Q: The most distinctive feature of this site is a glutamate on a strand of the target, a DUF1893 domain-containing protein from Bacillota. The starting binder, a minibinder of 67 residues, meets it with both an opposite charge and a like one. What surrounds that glutamate? These are the two chains.
Target sequence: MNDIELARKVLKQEDLALVVVKNGEIVFKSKDKGIKPMYILATEVKELSKGGSLADRVIGKGAALLCRYIGIEEVYTELISEGGINTLEKYKIPYIMEKSCPYIKNRDKTGYCPIEKLSLDIDNPEILLDKIKEFFKSVEK
Starting binder sequence: QNKAEIRTELLPELVRVLVEVREGKISRKEGIKQLRNILRRLKEVDDGSPTINEVMRFIEEKIKELQ

This is the structural model for those sequences.
């Protein structure tokens, strides 16, 4: 079983939101939805995840850009937005997807997921991380 | 005890400790204590994997940073 097959298997069997596998080892896993697991991966344990294979239930543009920033080498996803696809293809990151959508919707399905919208005009991952941090602080209030 | 299962349980714990120290939910001193505990437990299940060696070195560097 190669790394991406293991990542996909663990994602589904443990009902996780995000899994990273490197050289046959699970180096990250989370049940938490949204961008927060990817943010933690990029900010706390990027070094451990570089060169890894990533499985994520939902990938928008922001998550895809962070995959490039972390140095993920292959992606599996259950749902990916057009912005996510364009980003992975721009940076030549191989991916397998189950479904695609025009954009990732918010919880109420009334418009854009806030992170998807925030990411539309950002191509610098360090700026994106700063904006995500600001977003987290704004919702704490 | 399956070594791989034990290792996969330690990684979420490592991440939790790093986040809680950064957020100020636990002190740097408490963080170092918990990181040392994780490192000791990883050494007990270490089978010479290069990836596990990377994790152990990563933890050692984080302990140095917090001191």
């Amino acid at each position: 079983m190669n790394d991406i097959e293991l990542a996909r298997k663990v994602l589904k069997q443990e009902d996780l939101a995000l899994v990273v596998v490197k050289n046959g080892e699970i180096v990250f896993k989370s049940k938490d939805k949204g961008i927060k697991p990817m943010y933690i991966l990029a900010t706390e344990v990027k070094e451990l995840s570089k060169g890894g294979s990533l499985a994520d239930r939902v990938i928008g543009k922001g998550a895809a850009l962070l995959c490039r920033y972390i140095g993920i080498e292959e992606v599996y996803t259950e749902l990916i937005s057009e912005g996510g696809i364009n980003t992975l293809e721009k940076y030549k990151i191989p991916y397998i997807m189950e479904k695609s959508c025009p954009y990732i919707k918010n919880r109420d399905k009334t418009g854009y997921c806030p992170i998807e919208k925030l990411s539309l005009d950002i191509d610098n991952p360090e700026i994106l991380l700063d904006k995500i941090k600001e977003f987290f602080k704004s919702v704490e209030k | 005890q399956n070594k791989a299962e034990i290792r996969t349980e330690l990684l979420p714990e490592l991440v939790r400790v790093l986040v809680e120290v950064r957020e100020g939910k636990i002190s740097r001193k408490e963080g170092i204590k918990q990181l040392r505990n994780i490192l000791r437990r990883l050494k007990e299940v270490d089978d010479g994997s290069p990836t596990i060696n990377e994790v152990m070195r990563f933890i050692e560097e984080k302990i140095k940073e917090l001191q």

A: The glutamate is Glu25 of the target. Binder Arg7 forms a salt bridge with it, while binder Asp47 sits close by with the same negative charge. Around it, target strands offer Lys22, Ile26, Val27, Phe28 and Lys29, and target helices offer Ile40, Glu44, Val45, Glu47 and Leu48. The binder covers this surface with its helix 1 and helix 3. All structures and binding effects discussed here are computed from structural models, and none has been measured.

Q: Take a candidate with L18F + E54T + F58I. In the parent, Leu18 on helix 1 only grazes target Glu44 and Val45. On helix 3, Glu54 forms a salt bridge with target Lys22, and Phe58 lies against target Val45, Glu47 and Leu48. What does the prediction say?

A: The candidate comes out far behind, so the parent stays. Phe18 now makes fuller contact with Glu44 and Val45, but Thr54 has no charge for Lys22 and touches Glu47 instead, and Ile58 keeps only Leu48. A likely reason is the combined loss of a charge pair and an aromatic contact, though the three mutations can't be separated.

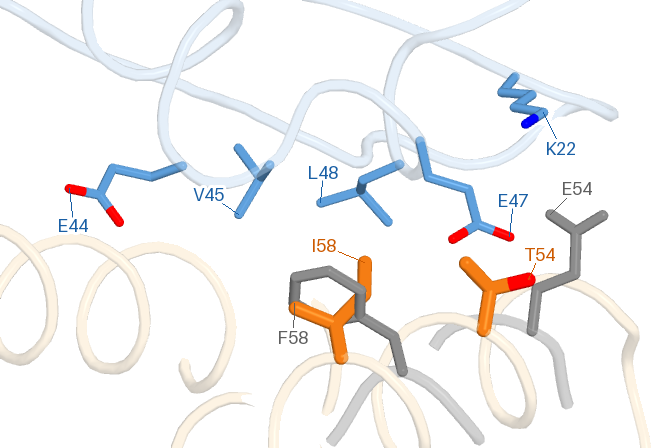
Close-up of binder mutations F58I and E54T beside target Lys22, Glu44, Val45, Glu47 and Leu48, with the old side chains in gray, the new ones in orange and the target's residues in blue. The close-ups each come from a single predicted structure, whose polar contacts are dashed; the description keeps to bonds found in a majority of the models.

Q: Next, V19L + E54N. Val19 on helix 1 rests against target Ile40, and Glu54 still holds its salt bridge with target Lys22. How does the pair fare?

A: It is predicted to be strongly deleterious, and the parent is kept. Leu19 retains Ile40 and adds contact with Glu44, while Asn54 merely brushes Leu48. The uncharged Asn54 can't replace the salt bridge with Lys22, which may explain much of the drop, but the share due to V19L is unknown.

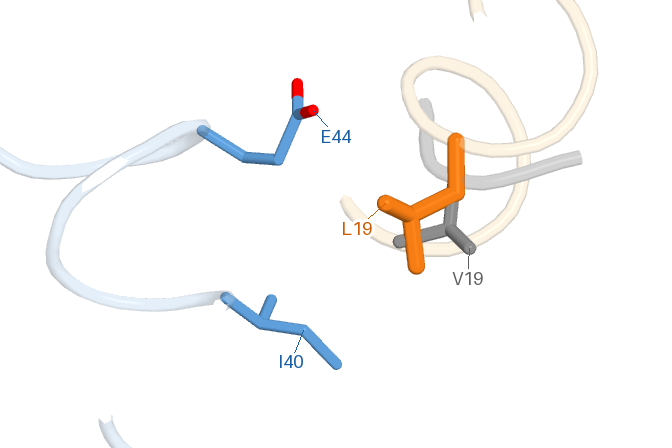
Close-up of binder mutation V19L beside target Ile40 and Glu44.

Q: What about a single mutation, L11E? Leu11 sits on helix 1 and covers target Val27, a nonpolar strand residue.

A: L11E underperforms badly in silico, so Leu11 remains. Glu11 touches Val27 and Phe28, yet binder Thr8 loses Ile26 and binder Ile52 loses Glu25. Placing a negative charge against nonpolar side chains, in a region that already holds Glu25, is probably unfavorable.

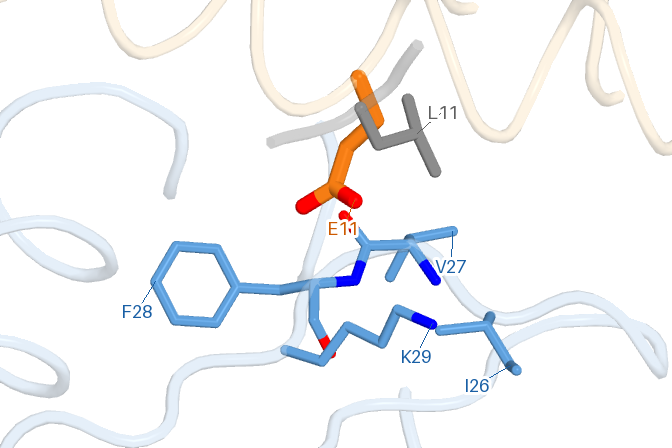
Close-up of binder mutation L11E beside target Ile26, Val27, Phe28 and Lys29.

Q: Consider L18F + E54A. As before, Leu18 has only slight contact with target Glu44 and Val45, and Glu54 pairs with target Lys22.

A: Predicted affinity is lower, a plain loss rather than a very large one, and the parent stands. Phe18 gains firmer contact with Glu44 and Val45, and binder Glu23 forms a salt bridge with target Lys36. Against that, Ala54 only grazes Leu48, and binder Arg22 loses its contact with Glu44. The missing negative charge opposite Lys22 is a reasonable suspect, but the effect of L18F isn't isolated.

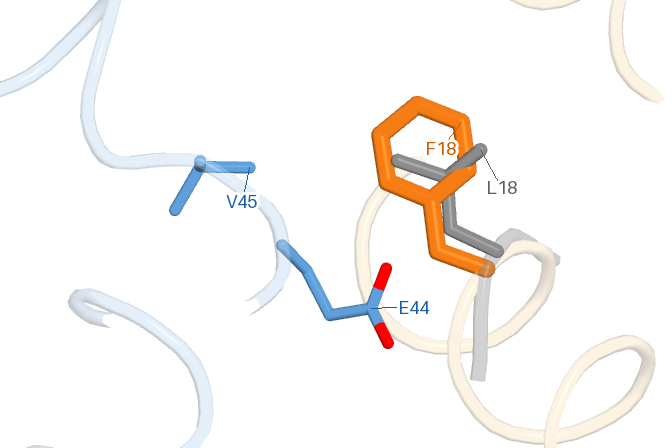
Close-up of binder mutation L18F beside target Glu44 and Val45.

Q: Now T8A + E54W + F58R. Thr8 on helix 1 touches target Ile26, Glu54 pairs with target Lys22, and Phe58 covers target Val45, Glu47 and Leu48. What happens?

A: The candidate falls far behind in the prediction, and none of the three mutations is carried forward. Ala8 still meets Ile26, and Trp54 covers Glu47 and Leu48, but Arg58 finds no lasting contact with the target. The likeliest weakness is a charged side chain where a nonpolar aromatic one had been, though the blame can't be assigned with certainty.

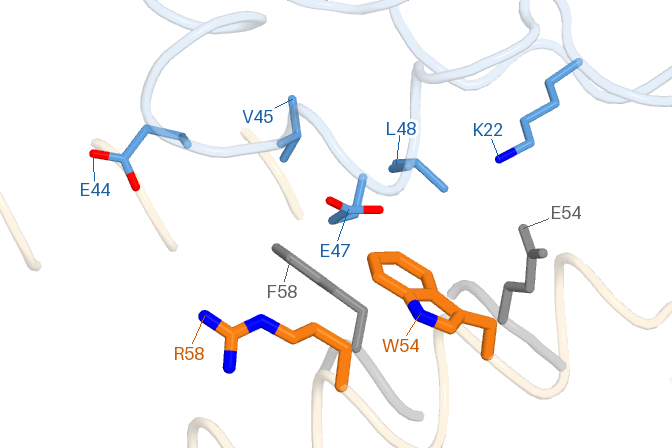
Close-up of binder mutations E54W and F58R beside target Lys22, Glu44, Val45, Glu47 and Leu48.

Q: How about N2S + A4K, near the start of the binder? Asn2 lies in a loop and Ala4 at the beginning of helix 1, and neither has a lasting contact with the target.

A: This candidate comes out ahead in the prediction and becomes the parent, so Ser2 and Lys4 are carried forward. Ser2 still touches nothing on the target, while Lys4 makes light contact with Gly24 and Glu25. A positive charge near Glu25 is a plausible source of the gain, but the two mutations came together, so this remains an inference.

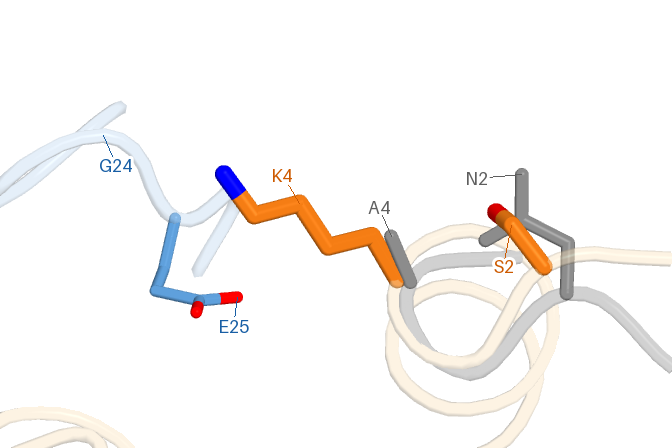
Close-up of binder mutations A4K and N2S beside target Gly24 and Glu25.

Q: Then K62M alone. Lys62 is on helix 3, where it has only a slight contact with target Glu44.

A: K62M is predicted to be very harmful, and Lys62 stays. Met62 has no lasting contact with the target. Losing a positive charge near the acidic Glu44 points in the right direction, but so faint a contact doesn't account for the size of the drop.

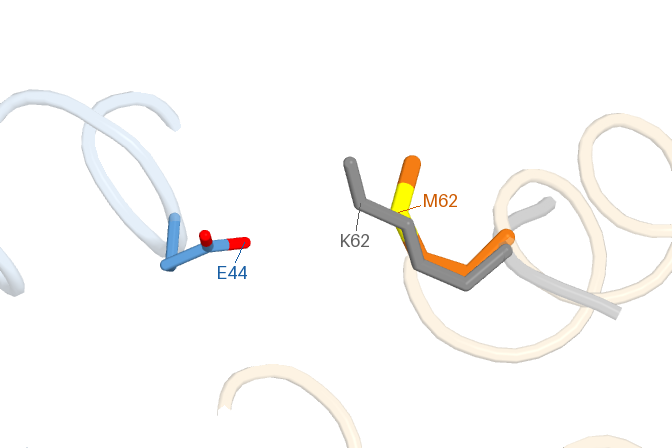
Close-up of binder mutation K62M beside target Glu44.

Q: What does a single hydroxyl do at position 58? In F58Y, the old Phe58 lies against target Val45 and Leu48 in the current parent.

A: Predicted affinity is much lower, so Phe58 is retained. The side chain of Tyr58 forms a hydrogen bond to the backbone of Glu44 and still touches Leu48, but its contact with Val45 is gone. The new hydrogen bond evidently doesn't compensate in the model, perhaps because this spot favors a fully nonpolar ring.

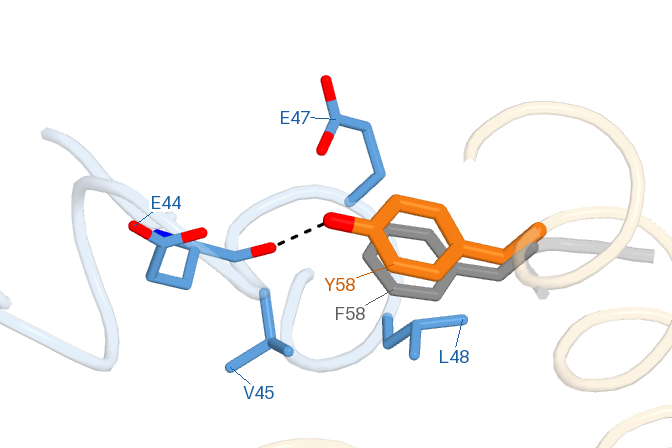
Close-up of binder mutation F58Y beside target Glu44, Val45, Glu47 and Leu48.

Q: Suppose the positive charge moves along helix 1, with L18K + R22M. Leu18 grazes target Glu44 and Val45, while Arg22 both lies against target Glu44 and forms a salt bridge with it.

A: The candidate underperforms in silico by a wide margin, and the parent is unchanged. Lys18 does form a salt bridge with Glu44, and Met22 keeps contact with the same residue without any charge. Binder Glu23 also pairs with target Lys36, but binder Ser49 loses a hydrogen bond to Glu25. Since one salt bridge to Glu44 replaces another, the contacts don't fully explain so large a loss.

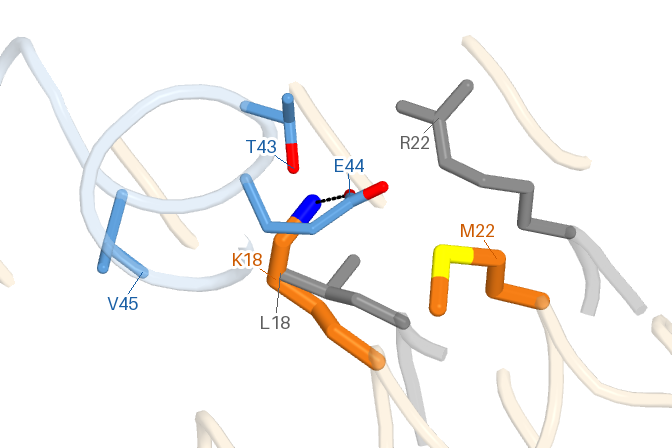
Close-up of binder mutations L18K and R22M beside target Thr43, Glu44 and Val45.

Q: And T8D? Thr8 touches target Ile26, not far from target Glu25.

A: T8D is predicted to be neutral: the candidate lands level with the parent, which is kept. Asp8 still touches Ile26 but brings its negative charge close to Glu25. Meanwhile binder Asp47 no longer sits near Glu25, so one like-charge approach replaces another, which may be why the balance hardly moves.

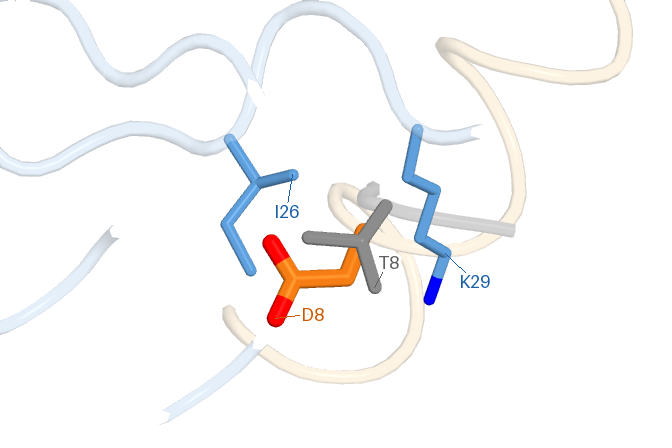
Close-up of binder mutation T8D beside target Ile26 and Lys29.

Q: Here is a triple mutation, P12V + T51V + I52V. Pro12 on helix 1 touches target Lys29. On helix 3, Thr51 hydrogen-bonds to target Asn23 and to the backbone of target Lys22 and also touches target Glu25, which Ile52 touches too. Is the exchange worthwhile?

A: In the prediction it is, by a large margin. The candidate becomes the parent, carrying Val12, Val51 and Val52 forward. Val12 keeps Lys29 and Val51 keeps Glu25, while Val52 has no lasting target contact and the hydrogen bonds of Thr51 are gone. Elsewhere, binder Thr8 reaches Lys29, Val15 reaches Val45 and Phe58 regains Glu47. This wider nonpolar contact may outweigh the lost hydrogen bonds, but the result doesn't show which mutation matters most.

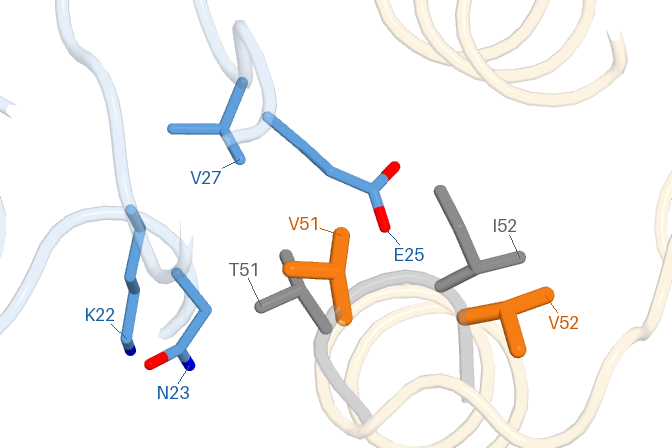
Close-up of binder mutations T51V and I52V beside target Lys22, Asn23, Glu25 and Val27.

Q: Return to position 11 with L11Y. Leu11 covers target Val27, and target Glu25 is nearby.

A: L11Y is predicted to be beneficial, a plain gain, and Tyr11 joins the parent. It keeps the contact with Val27 and adds a hydrogen bond to Glu25. An aromatic ring with a polar hydroxyl probably suits a place where a nonpolar residue and an acidic one lie close together.

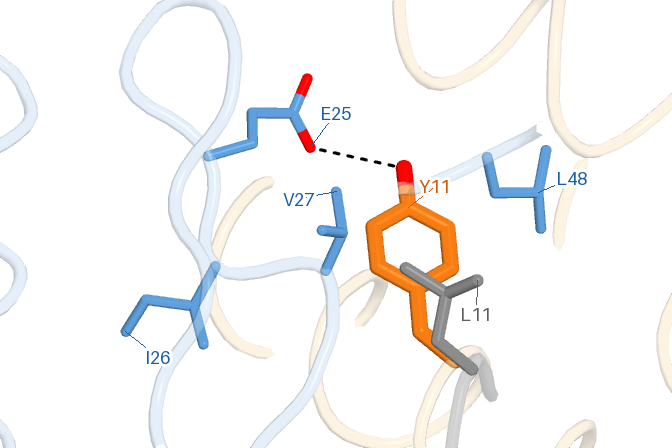
Close-up of binder mutation L11Y beside target Glu25, Ile26, Val27 and Leu48.

Q: Would a tyrosine do the same at position 7? In R7Y, the old Arg7 on helix 1 forms the salt bridge with target Glu25.

A: No, the candidate comes out far behind in the prediction, and Arg7 stays. Tyr7 still touches Glu25, but without a positive charge it can't form the salt bridge, which is the likely reason. Binder Lys4 also loses its contact with Glu25, although binder Val51 picks up Asn23.

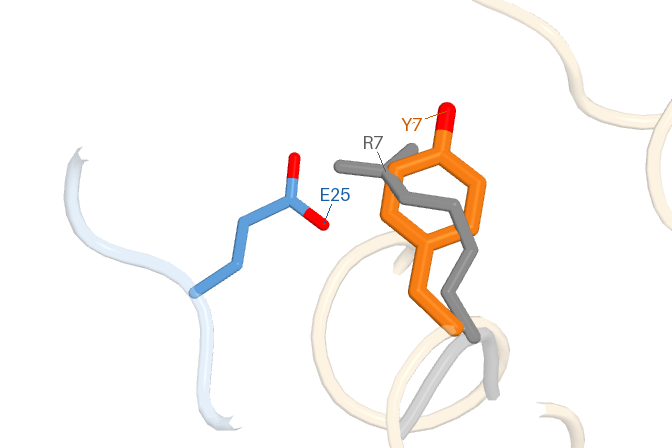
Close-up of binder mutation R7Y beside target Glu25.

Q: What about V19K + F58N? Val19 rests against target Ile40, and Phe58 covers target Val45, Glu47 and Leu48.

A: The pair is predicted to be severely deleterious, and the parent stays. The modelled placement of this candidate is too uncertain for its new contacts to be read. Both mutations put polar side chains where nonpolar ones had met the target, which fits the loss, but neither is tested alone here.

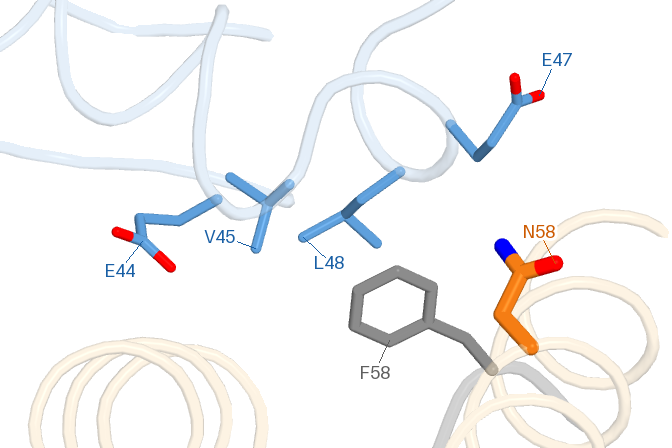
Close-up of binder mutation F58N beside target Glu44, Val45, Glu47 and Leu48.

Q: Now V12P, which restores the original residue at position 12. Val12 touches target Lys29 in the parent.

A: Predicted affinity is lower, a plain loss, so Val12 is kept. Pro12 has no lasting contact with Lys29 in this setting. In addition, Thr8 loses a hydrogen bond to the backbone of Ile26, and Val15 loses Val45. The lost contacts offer a likely explanation, and this single mutation shows that Val12 itself contributes to the parent's predicted standing.

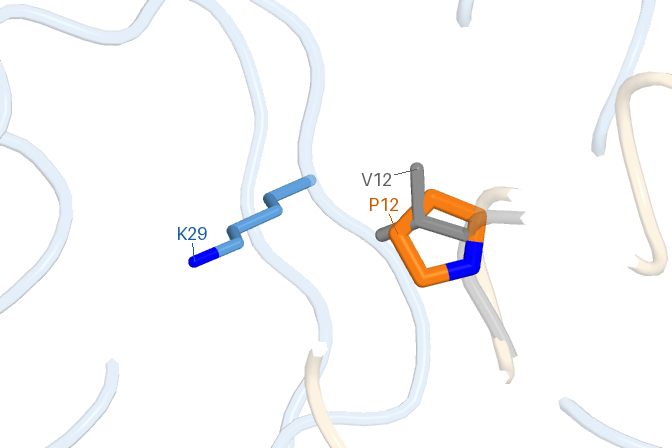
Close-up of binder mutation V12P beside target Lys29.

Q: Consider R22M + V55L. Arg22 contacts target Glu44 and forms a salt bridge with it, and Val55 on helix 3 lies against target Leu48.

A: The candidate trails the parent by a large margin in silico and is set aside. Met22 still touches Glu44 but carries no charge, and Leu55 keeps Leu48. Tyr11 and Ser49 both lose their hydrogen bonds to Glu25, and Val15 loses Val45. Loss of the charge at position 22 may contribute, but V55L could matter as well.

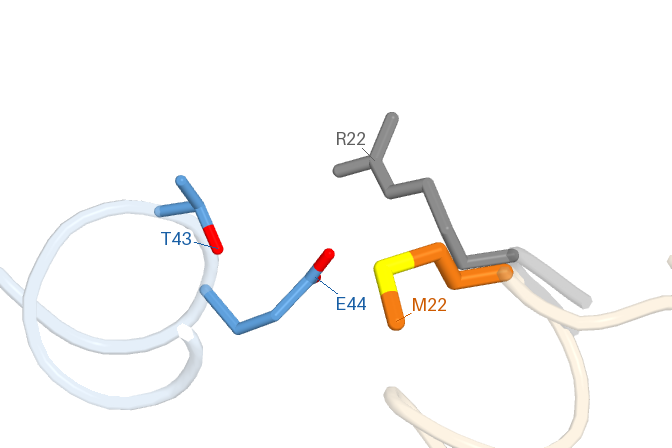
Close-up of binder mutation R22M beside target Thr43 and Glu44.

Q: And L14M + R22S? Leu14 on helix 1 has slight contact with target Leu48, while Arg22 has its salt bridge with target Glu44.

A: This one is predicted to be harmless, neither better nor worse than the parent, which therefore stays. Met14 makes fuller contact with Leu48, and Ser22 forms a hydrogen bond to Glu44. Val15 loses Val45 and Leu18 loses Glu44. A small polar side chain can still satisfy Glu44 to some degree, which may help explain the tie, although L14M could be offsetting a cost.

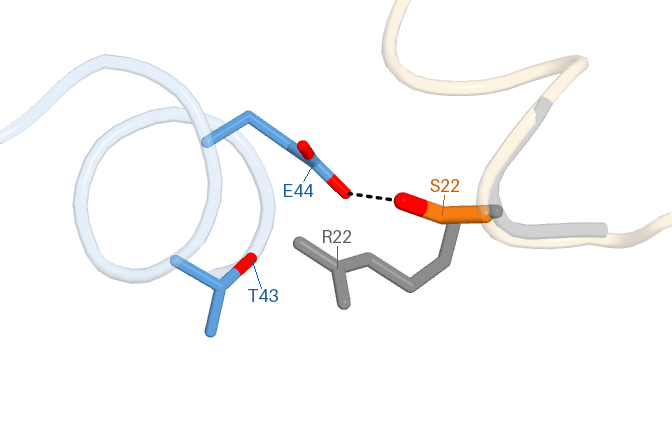
Close-up of binder mutation R22S beside target Thr43 and Glu44.

Q: What of Y11W + F58I? Tyr11 touches target Val27 and hydrogen-bonds to target Glu25, and Phe58 covers target Val45, Glu47 and Leu48.

A: The candidate is predicted to be much weaker, so Tyr11 and Phe58 remain. Trp11 keeps Val27 but loses the hydrogen bond to Glu25, and Ile58 keeps Glu47 and Leu48 but loses Val45. Binder Lys62 gains a hydrogen bond to the backbone of Glu44, without rescuing the prediction. The smaller, non-aromatic Ile58 is one plausible cause, but Y11W may share the blame.

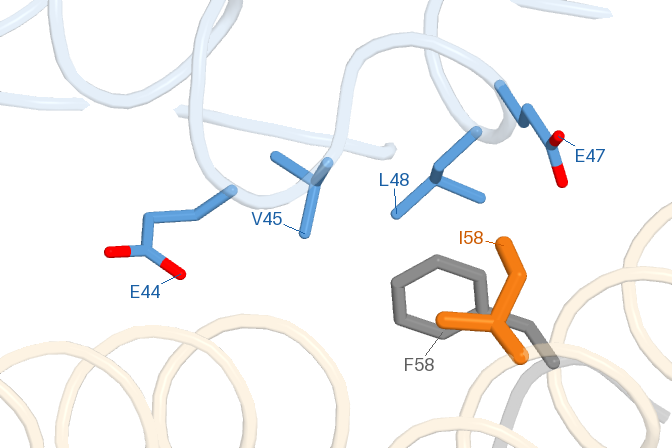
Close-up of binder mutation F58I beside target Glu44, Val45, Glu47 and Leu48.

Q: Take K4R + P50L. Lys4 touches target Glu25, and Pro50, at the start of helix 3, grazes target Asn23.

A: The effect is predicted to be neutral, and the parent is kept. Arg4 lightly contacts Leu6, Gly24 and Glu25 of the target, while Leu50 has no lasting contact. Tyr11 gains contact with Glu25 and Ile26, but Ser49 loses its hydrogen bond to Glu25 and Asp47 comes close to it again. Keeping a positive charge at position 4 is consistent with the small change.

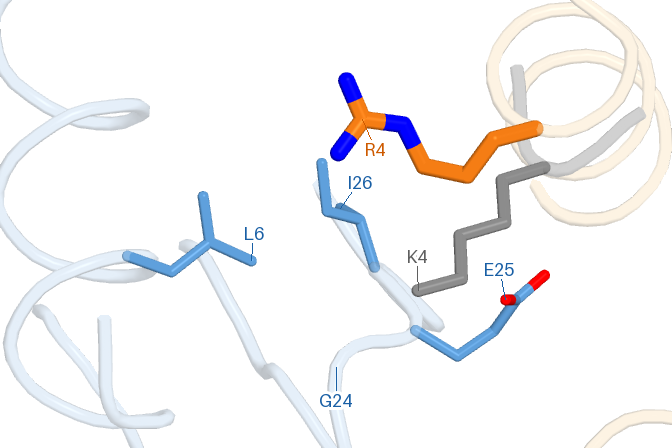
Close-up of binder mutation K4R beside target Leu6, Gly24, Glu25 and Ile26.

Q: Which design stands at the end, and how does it differ from the start?

A: The best design is the parent carrying N2S + A4K + L11Y + P12V + T51V + I52V. Its predicted affinity is far higher than that of the starting binder, and its modelled interface is confident. Whether it really binds is unknown.
Final binder sequence: QSKKEIRTELYVELVRVLVEVREGKISRKEGIKQLRNILRRLKEVDDGSPVVNEVMRFIEEKIKELQ

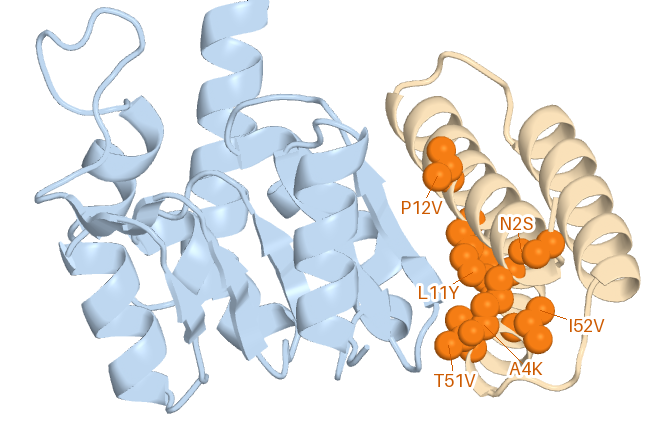
The whole final complex, with the target in pale blue, the binder in pale orange, and the side chains that differ from the start shown as orange spheres.

Q: What, then, does this target want from a binder?

A: The predictions favor positive charge around Glu25. Arg7 is the clearest case, since replacing it alone is very costly, and Lys4 probably helps. Beside them, position 11 favors tyrosine, which covers Val27 and reaches Glu25. Leucine is weaker there and glutamate much worse, while tryptophan was tried only alongside F58I.

Position 58 calls for phenylalanine against Val45, Glu47 and Leu48. Tyrosine alone is very harmful in the prediction, and isoleucine, arginine and asparagine all appear in candidates that fall far behind. Valine suits position 12, near Lys29, better than proline does. Val51 and Val52 belong to a strongly favorable trio, but their separate shares are unknown.

Glu54 is worth keeping opposite Lys22, as every candidate that replaces it loses, though always with other mutations present. Near Glu44, Lys62 should stay. Arg22 is a sensible choice, yet serine is tolerated alongside L14M, whereas both candidates with methionine there do badly. Val19, against Ile40, is also best left alone, with the same caution about combined mutations.

What to avoid, then, is polar or charged groups at position 58, a negative charge at position 11, and the loss of positive charge at positions 7 and 62. A new hydrogen bond or salt bridge is no guarantee either: several candidates gain one and are still predicted to bind less well.